The target is a tetratricopeptide repeat protein from Streptomyces, possibly a single domain of it, and the binder is an antibody Fv.

Target sequence: MLSRHNLASALARQGEHAEAARLLQQALDDHARVLGVTHPHTLASRDSLGLALDAMGEHAEAVRLHRQTLDDRIRVLGSNHPATSTSRHILASALARMGEREEAVRLATTDPR

Starting design: VH: QVQLTESGPGLVAPSQSLSITCTVSGFSLTDFGVHWVRQPPGKGLEWLVVIDQGGKTSYNSALKSRLSISKDNSKSQVFLKMNSLQTDDTAMYYCARKFAMDYWGQGTTLTVSS VL: DIELTQSPATLSVTPGDSVSLSCRASQSVGRFLHWYQQKSHESPRLLIKYASSLESGIPSRFSGSGSGTDFTLSINSVETEDFGMYFCQQNYQKSLTFGGGTKLEIK

Here is the predicted structure of the unmutated complex.
């Protein structure tokens, strides 16, 4: 049985990024309300929403979402946690597509991995 | 220098079909979707249809039976067809790009009149 | 379809005034609410996307707020080039809709 998040991931793999983003926005809103804004499922939905928006050229909004997720993971899990390192890479990739190369490089070189 | 340019027939008779073309430059149709939006004289904006970067389509539910959209990625062109035109289809027709519509064409006027 | 209701229909102001324009959705659209400006005889221009994100090249006197069903576009110290129509738009559903617009006019 697919959750709304898992359905959105399947749609994204099929190139249906707009529908994936809609489902992920719904999942994000529901998870934040029920589980809290920094719950792992909430953070996962926000990351996936950023990826779907980035695939449609919404790079600035993707960067906003990925910064929020990185900041939350640093606060909850710490700078050296593997999930926090993943957030840095995702944010760096989004910044590079937006043309913010200097910040993207700084994030990539501070990653303990 | 993203640009979208609409071209169409200008004047058509009732019951005919509309065919209009959006020609794009400064980006690839494989990267971003394109919408059609119309505006009757002195009135608001009405969204018609989108074709996404992968060719998937979504239509205004009230107009779906009369609309079709297609594209040719290699020609950088998006095509709108609307059947069974009536005088209340008289409007400015715009194309616009992306999920949040960041660039718009200047529009092309369609007048439906006997 | 999600109906977007904009109020007021017309807002008459003097340059230098600060104003707020309302957009209300018939059901939640999350943050998938965008604002456009349209001056007379021009194409719409994207101002604010995703409720509050200022589009590149748009003056900082424009701002957006809200989520869910209630959204506000604010203009701090209106300038003469700001007069025209303002539309909200949702892309939360596959059938996208625009609000009916608010006309901002000189008093």
């Amino acid at each position: 049985m697919l959750s709304r998040h898992n359905l959105a991931s399947a749609l994204a793999r099929q190139g249906e990024h707009a529908e994936a983003a809609r489902l992920l926005q719904q999942a994000l809103d529901d998870h934040a309300r029920v589980l809290g804004v920094t719950h792992p499922h909430t953070l996962a939905s926000r990351d996936s929403l950023g990826l779907a928006l980035d695939a449609m050229g919404e790079h600035a909004e993707a960067v906003r979402l990925h910064r929020q997720t990185l900041d939350d993971r640093i606060r909850v899990l710490g700078s050296n946690h593997p999930a926090t390192s993943t957030s840095r890479h995702i944010l760096a990739s989004a910044l590079a597509r937006m043309g913010e190369r200097e910040e993207a490089v700084r994030l990539a070189t501070t990653d303990p991995r | 220098q993203v640009q979208l340019t609409e071209s169409g027939p200008g004047l058509v008779a009732p019951s005919q079909s509309l065919s209009i073309t959006c020609t794009v430059s400064g980006f690839s149709l494989t990267d971003f979707g394109v919408h059609w939006v119309r505006q009757p004289p002195g009135k608001g904006l009405e969204w018609l249809v989108v074709i996404d970067q992968g060719g998937k389509t979504s239509y205004n539910s009230a107009l779906k039976s009369r609309l079709s959209i297609s594209k040719d990625n290699s020609k950088s062109q998006v095509f709108l067809k609307m059947n069974s035109l009536q005088t209340d289809d008289t409007a400015m027709y715009y194309c616009a790009r992306k999920f949040a519509m960041d660039y718009w064409g200047q529009g092309t006027t369609l007048t439906v009149s006997s | 379809d999600i109906e977007l209701t904009q109020s007021p229909a017309t807002l008459s102001v003097t340059p230098g005034d600060s104003v707020s324009l309302s957009c209300r959705a018939s059901q939640s659209v999350g943050r998938f609410l965008h604002w456009y400006q349209q001056k007379s005889h021009e194409s719409p221009r994207l101002l604010i996307k995703y409720a509050s994100s200022l589009e590149s090249g748009i003056p900082s006197r424009f701002s957006g707020s809200g989520s869910g069903t209630d959204f506000t576009l604010s203009i701090n110290s209106v300038e003469t080039e700001d007069f025209g129509m303002y539309f909200c738009q949702q892309n939360y559903q596959k059938s996208l809709t625009f609000g009916g617009g608010t006309k901002l006019e000189i008093k």

The site is mostly helical. It combines nonpolar residues (A18, A21, L49, L53, A55, M56) with polar and charged ones (H17, E19, R22, Q25, Q26, D29, H59, E61, R64), and takes in the loop residues E16, G57 and E58. Binder residues are marked VH or VL and numbered sequentially along each chain, not by an antibody scheme. Unmarked residues belong to the target. Every structure and outcome here comes from computer prediction, and none has been measured in a lab.

With VH F99L/VL Y50R, predicted affinity falls sharply from that of the starting design. VH F99 had packed against A18, R22, L53 and M56, and VL Y50 against L53, E58 and E61. The variant has no reliable binding pose. Both rings cover L53, so losing aromatic packing there is a plausible cause. The starting design stays.

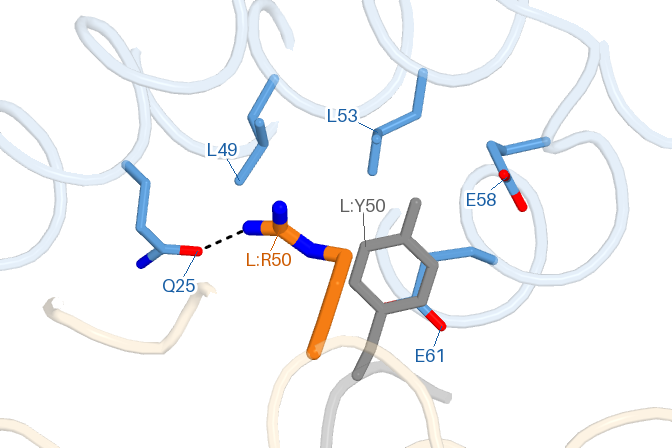
VL Y50R beside Q25, L49, L53, E58 and E61, with the old side chain gray, the new one orange and target residues blue. Throughout, dashed lines are the polar contacts of just the one model drawn; the description keeps to bonds found in a majority of the models.

VH K56S/VL R31D raises predicted affinity over the start. VH S56 hydrogen-bonds to E16 where the lysine made a salt bridge. VL R31 sat near the like-charged R64, whereas the aspartate only grazes Q25. Relieving that repulsion may help, although VH D52 now lies near the similarly negative E16. The pair carries forward as the best design so far.

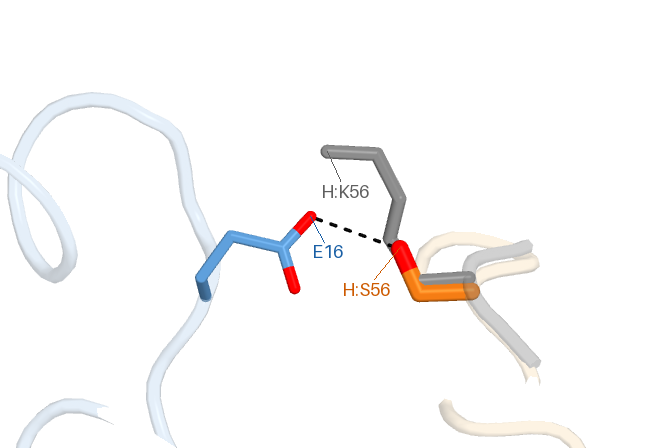
VH K56S with E16.

Adding VL G30V/D31Y lowers predicted affinity. VL G30 had only brushed Q25 and D29. Now both new side chains pack on Q25, and VL Y31 hydrogen-bonds to Q25 and E61. However, their neighbor VL F32 loses its packing on A21, R22 and L49, which suggests that the added bulk displaces a more valuable contact. Neither substitution is kept.

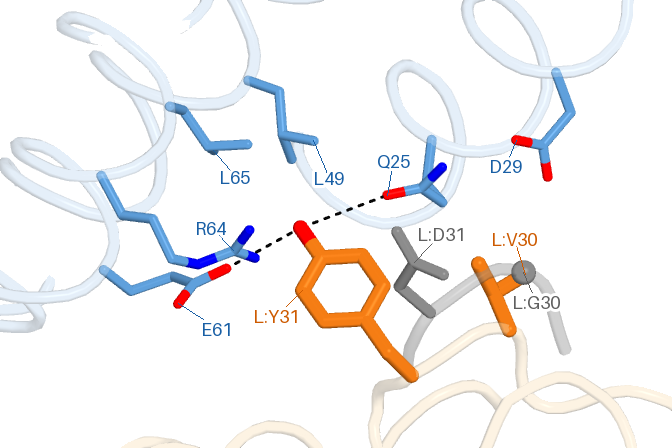
VL G30V/D31Y among Q25, D29, L49, E61, R64 and L65.

For VL D31I/K94R, predicted affinity falls far below the best design so far. VL D31 had little contact with Q25, and VL K94 rested against E19. Arginine preserves the positive charge beside that glutamate, yet no dependable pose emerges. The old contacts do not explain so large a loss, and the pair is dropped.

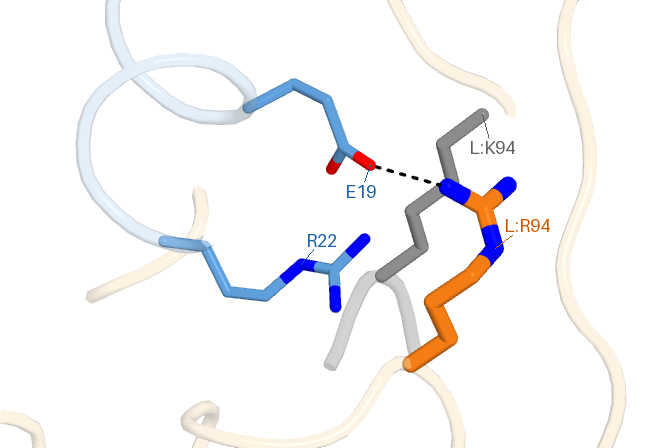
VL K94R near E19 and R22.

VH Q53F/S56F brings a steep fall in predicted affinity. VH Q53 had hydrogen-bonded to the backbone of A55, and VH S56 to E16. Phenylalanine side chains can make neither bond and may crowd this edge of the site. The model cannot place the variant with confidence, and the polar residues stay.

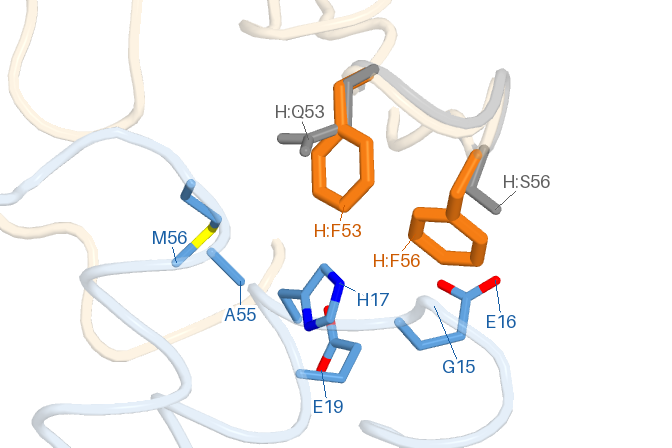
VH Q53F/S56F laid onto the earlier design's pose, with G15, E16, H17, E19, A55 and M56.

Predicted affinity rises with VH F32Y/K98G/VL Y92F. VH Y32 keeps the old ring's packing on G57 but not on M56. VH G98 gives up the lysine's packing and hydrogen bond at G57, and VH F99 stops packing on R22. VL F92, like the tyrosine, lies against Q25 and Q26 and bonds to R22 through its backbone. These contacts leave the gain unexplained, though glycine might let CDR-H3 settle more easily. All three substitutions enter the best design so far.

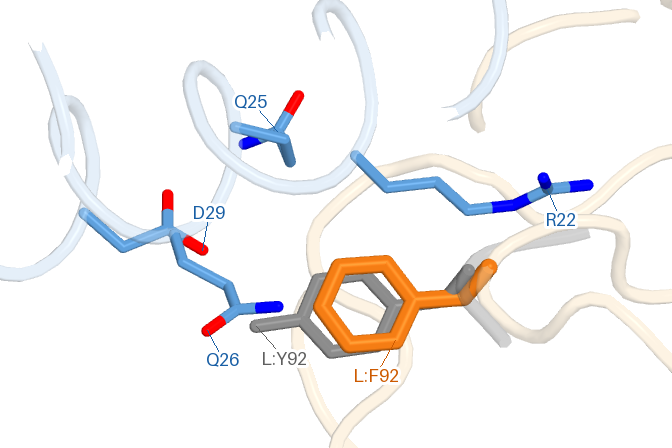
VL Y92F with R22, Q25, Q26 and D29.

VH F99V/VL K49R makes predicted affinity fall heavily, and is discarded. VH F99 had covered A18, L53, M56 and E58, while the framework residue VL K49 formed a salt bridge with E58. No convincing pose remains. Arginine could in principle keep the bridge, so valine's short reach is the likelier problem, but the two are not tested apart.

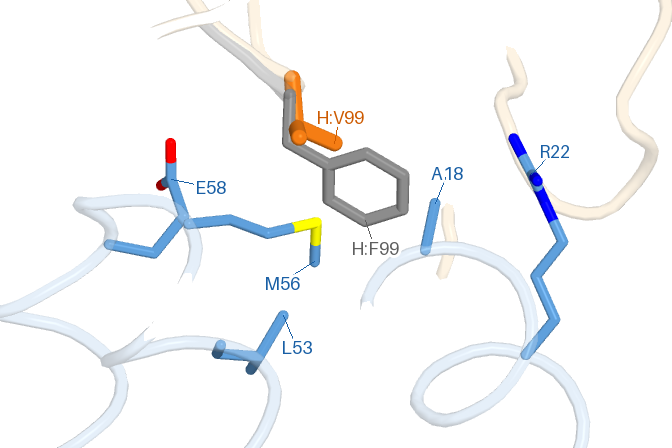
VH F99V placed on the earlier design's pose, with A18, R22, L53, M56 and E58.

With VL F32T/S53K, the fall in predicted affinity is large. VL F32 had spanned A21, R22, Q25 and L49, and VL S53 had hydrogen-bonded to E61 and R64. The binding pose becomes uncertain. Threonine is probably too small to replace the ring, and lysine could be repelled by R64 even while attracted to E61. Both are rejected.

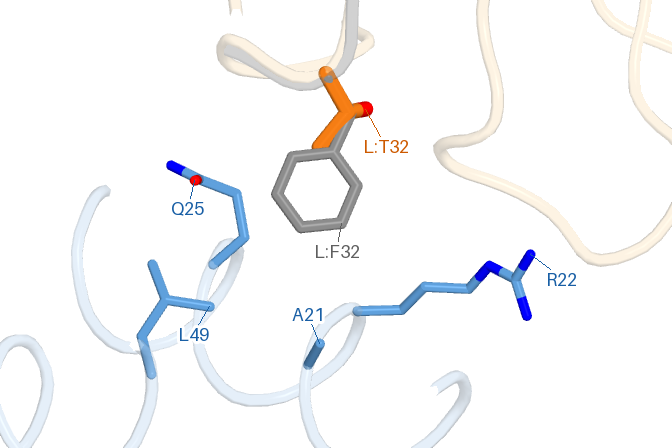
VL F32T overlaid on the earlier design's pose, with A21, R22, Q25 and L49.

VH Y32P/S56G/VL L96A sends predicted affinity far down. The replaced residues had supplied packing on G57, a hydrogen bond to E16 and a faint touch on R22, respectively. No trustworthy pose is found. Proline and glycine also change which backbone shapes a loop prefers, so altered CDRs may add to the loss. The best design so far stands.

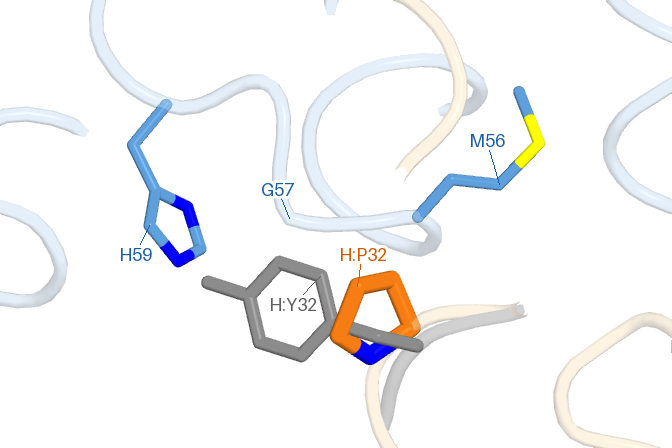
VH Y32P set on the earlier design's pose, with M56, G57 and H59.

For VH Y32H/G33W/VL S53V, predicted affinity falls steeply. VH Y32 had rested on G57, and VH G33 had no lasting target contact. Valine lacks the hydroxyl that VL S53 offered to E61 and R64, and tryptophan may not fit where glycine sat. With no reliable pose, the cause stays open, and nothing carries forward.

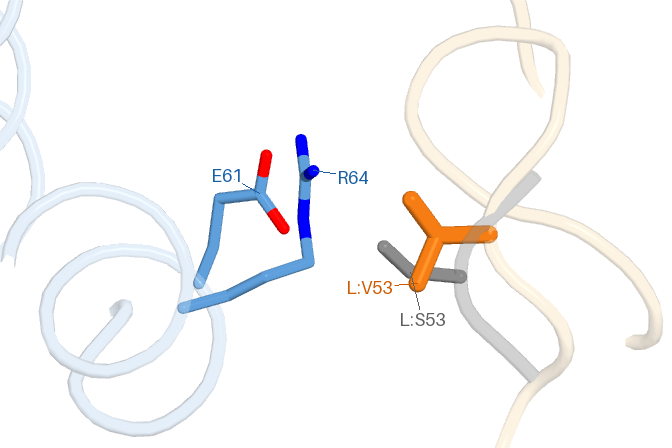
VL S53V beside E61 and R64.

VH Q53M/VL Y50A produces a large fall in predicted affinity. Methionine cannot reproduce the bond from VH Q53 to the A55 backbone. Alanine strips away the VL Y50 ring, which had packed on L53, E58 and E61 and hydrogen-bonded to E58. Either loss could explain why the model finds no settled pose. Neither substitution is retained.

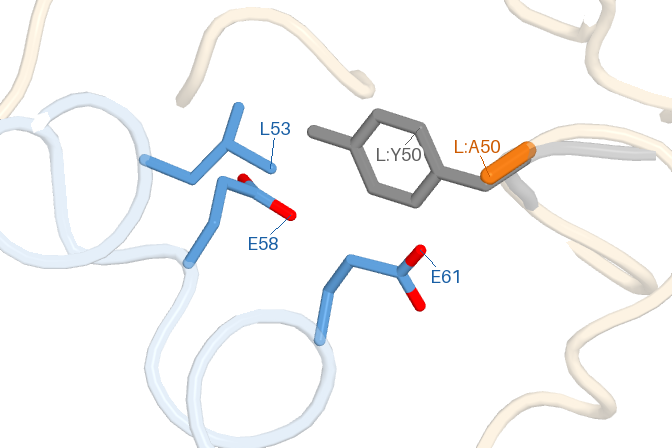
VL Y50A superposed on the earlier design's pose, with L53, E58 and E61.

With VL G30S/D31K, predicted affinity rises. Where glycine made only glancing contact, VL S30 hydrogen-bonds to Q25 and D29 and packs on Q25. VL K31 has no steady target contact, so it is not seen near R64 as the original arginine was. VL F32 loses L49, VL S53 its bond to R64, and VL F92 its backbone bond to R22. The serine's bonds plausibly outweigh these losses, though its effect is not isolated. This becomes the best design so far.

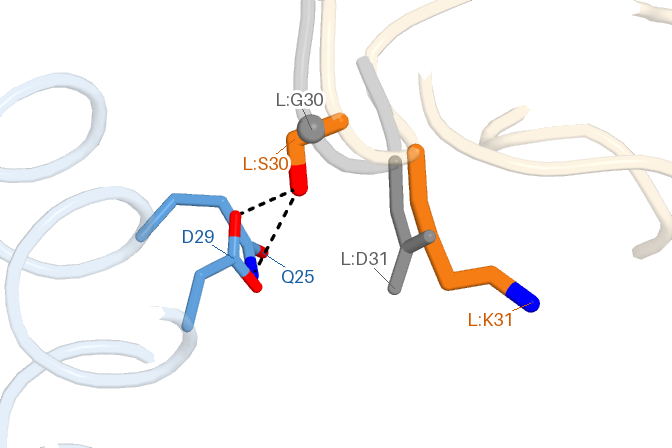
VL G30S/D31K with Q25 and D29.

Predicted affinity falls with VH Y32H/Q53A/VL F92Y. VH H32 only skims M56 and G57, where tyrosine packed on G57. VH A53 loses the bond to A55, and VL Y92 keeps Q26 but lets go of Q25. Several small losses appear to add up, and the variant is set aside.

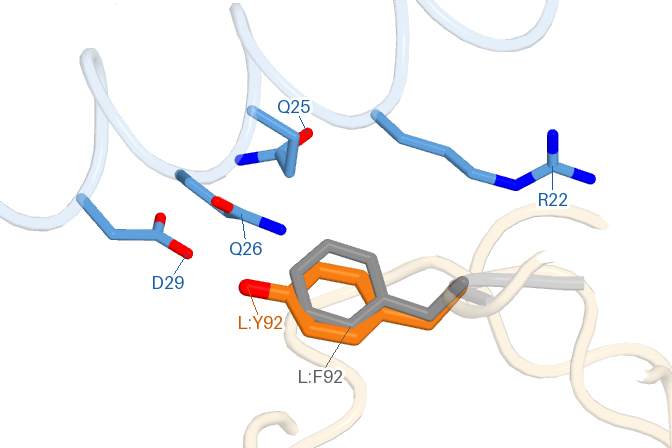
VL F92Y near R22, Q25, Q26 and D29.

VH Y32E/VL L96D lowers predicted affinity. VH E32 trades the ring's packing on G57 for slight contact with M56 and G57. VL D96 hardly reaches R22, just as leucine did, and forms no salt bridge. The new charges seem to give up packing without finding partners, so they are not kept.

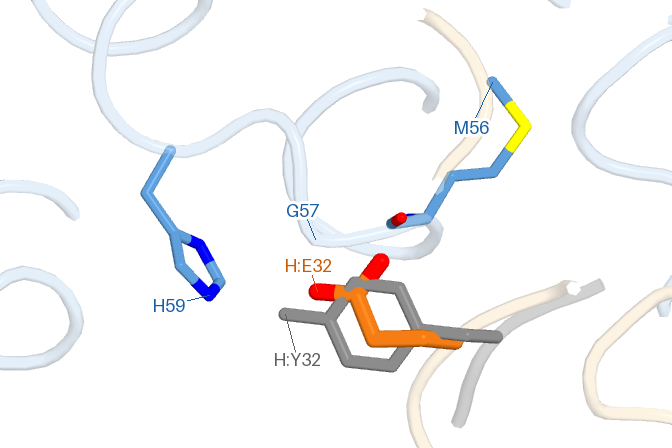
VH Y32E with M56, G57 and H59.

With VH Y32I/VL K49W, predicted affinity falls a long way. Isoleucine replaces the ring on G57, and tryptophan removes the charge that paired VL K49 with E58. No credible pose results, perhaps because both contacts with this target loop are disturbed together. The best design so far is unchanged.

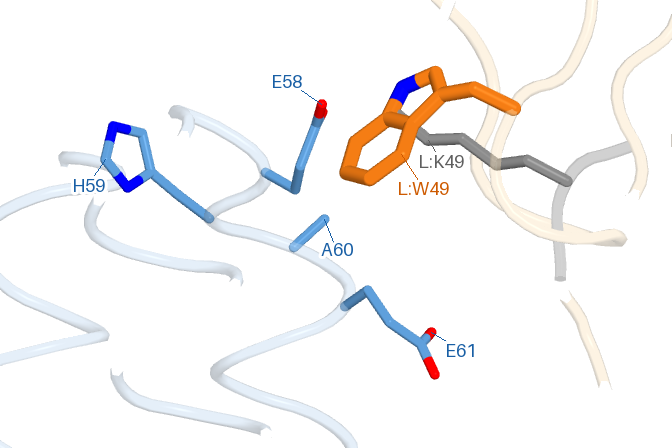
VL K49W beside E58, H59, A60 and E61.

VL Y50I/K94Y causes a sharp fall in predicted affinity and is dropped. Isoleucine is nonpolar but lacks the flat face and hydroxyl that VL Y50 presented to L53, E58 and E61. Tyrosine at VL 94 removes a positive charge beside E19. The pose is again uncertain, so the blame cannot be divided.

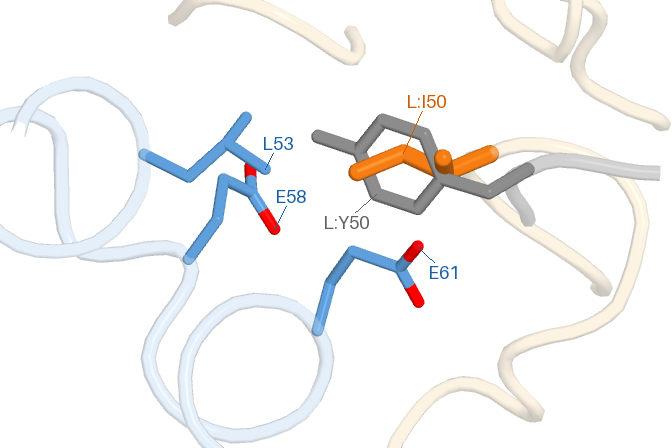
VL Y50I with L53, E58 and E61.

For VH Q53S/VL Y50Q, predicted affinity falls markedly. VH S53 no longer reaches A55, and VL Q50 packs only on E61, giving up L53 and E58. VL Q93 also loses its backbone bond to R22. Bonds form from the VH A100 backbone to E58 and from VL S53 to R64, but VH D102 now sits near the like-charged E58. The added bonds apparently cannot offset the losses, and the variant is rejected.

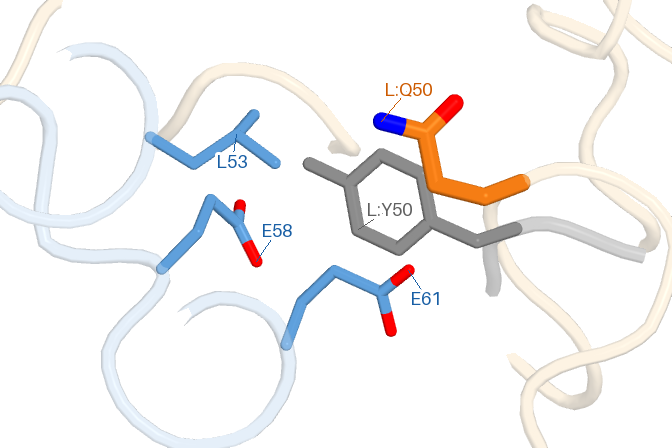
VL Y50Q against L53, E58 and E61.

VH D52F/F99Y/VL S30H leads to a large fall in predicted affinity. VH F52 swaps the charge conflict with E16 for packing on A18. VH Y99 keeps the old packing and adds hydrogen bonds to R22 and, through its backbone, E58. VL H30 packs on Q25, Q26 and D29 but bonds only to D29. Elsewhere, some bonds appear, including from VL S53 to R64, while VH S56 loses E16 and VL F92 loses Q25. The contacts do not readily account for the size of the fall, and these substitutions are left out.

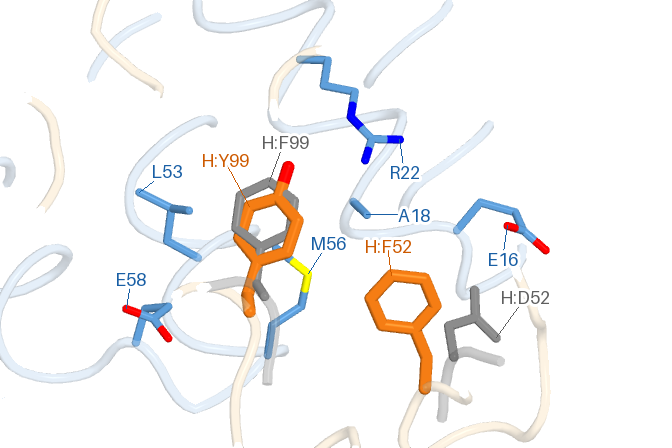
VH D52F/F99Y among E16, A18, R22, L53, M56 and E58.

The best design overall carries VH F32Y/K56S/K98G and VL G30S/R31K/Y92F. Its predicted affinity is far above the start's, and its interface is modelled with confidence.

Final design: VH: QVQLTESGPGLVAPSQSLSITCTVSGFSLTDYGVHWVRQPPGKGLEWLVVIDQGGSTSYNSALKSRLSISKDNSKSQVFLKMNSLQTDDTAMYYCARGFAMDYWGQGTTLTVSS VL: DIELTQSPATLSVTPGDSVSLSCRASQSVSKFLHWYQQKSHESPRLLIKYASSLESGIPSRFSGSGSGTDFTLSINSVETEDFGMYFCQQNFQKSLTFGGGTKLEIK

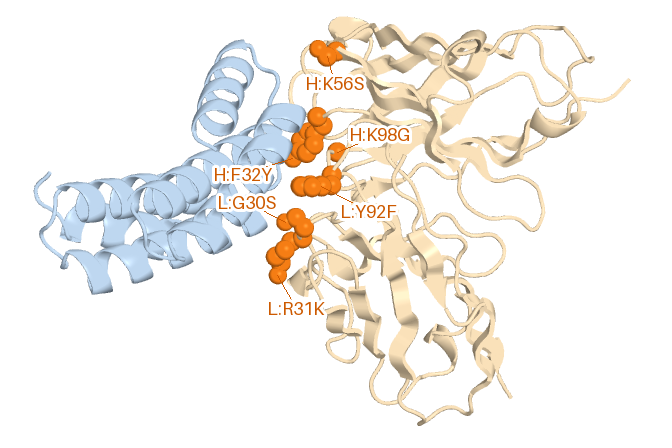
The final complex, with the target pale blue, the binder pale orange and side chains that differ from the start as orange spheres.

Because substitutions came in groups, the lessons for single positions are inferences. The predictions favor an aromatic core: phenylalanine at VH 99 over A18, L53 and M56, tyrosine at VL 50 over L53, E58 and E61, and phenylalanine at VL 32 over A21, R22 and Q25. Rings also suit VH 32, where tyrosine meets G57, and VL 92, where phenylalanine meets Q25 and Q26.

Around this core, they favor serines at VL 30 (for Q25 and D29), VL 53 (for E61) and VH 56 (for E16), with glutamine at VH 53 reaching the A55 backbone. Lysines at VL 49 and VL 94 meet E58 and E19, while the backbones of VL N91 and VL Q93 hold R22. VH 98 and VL 31 need no target contact. The predictions argue against replacing the core rings, putting bulky nonpolar groups at the polar rim, or adding contacts at the expense of existing packing.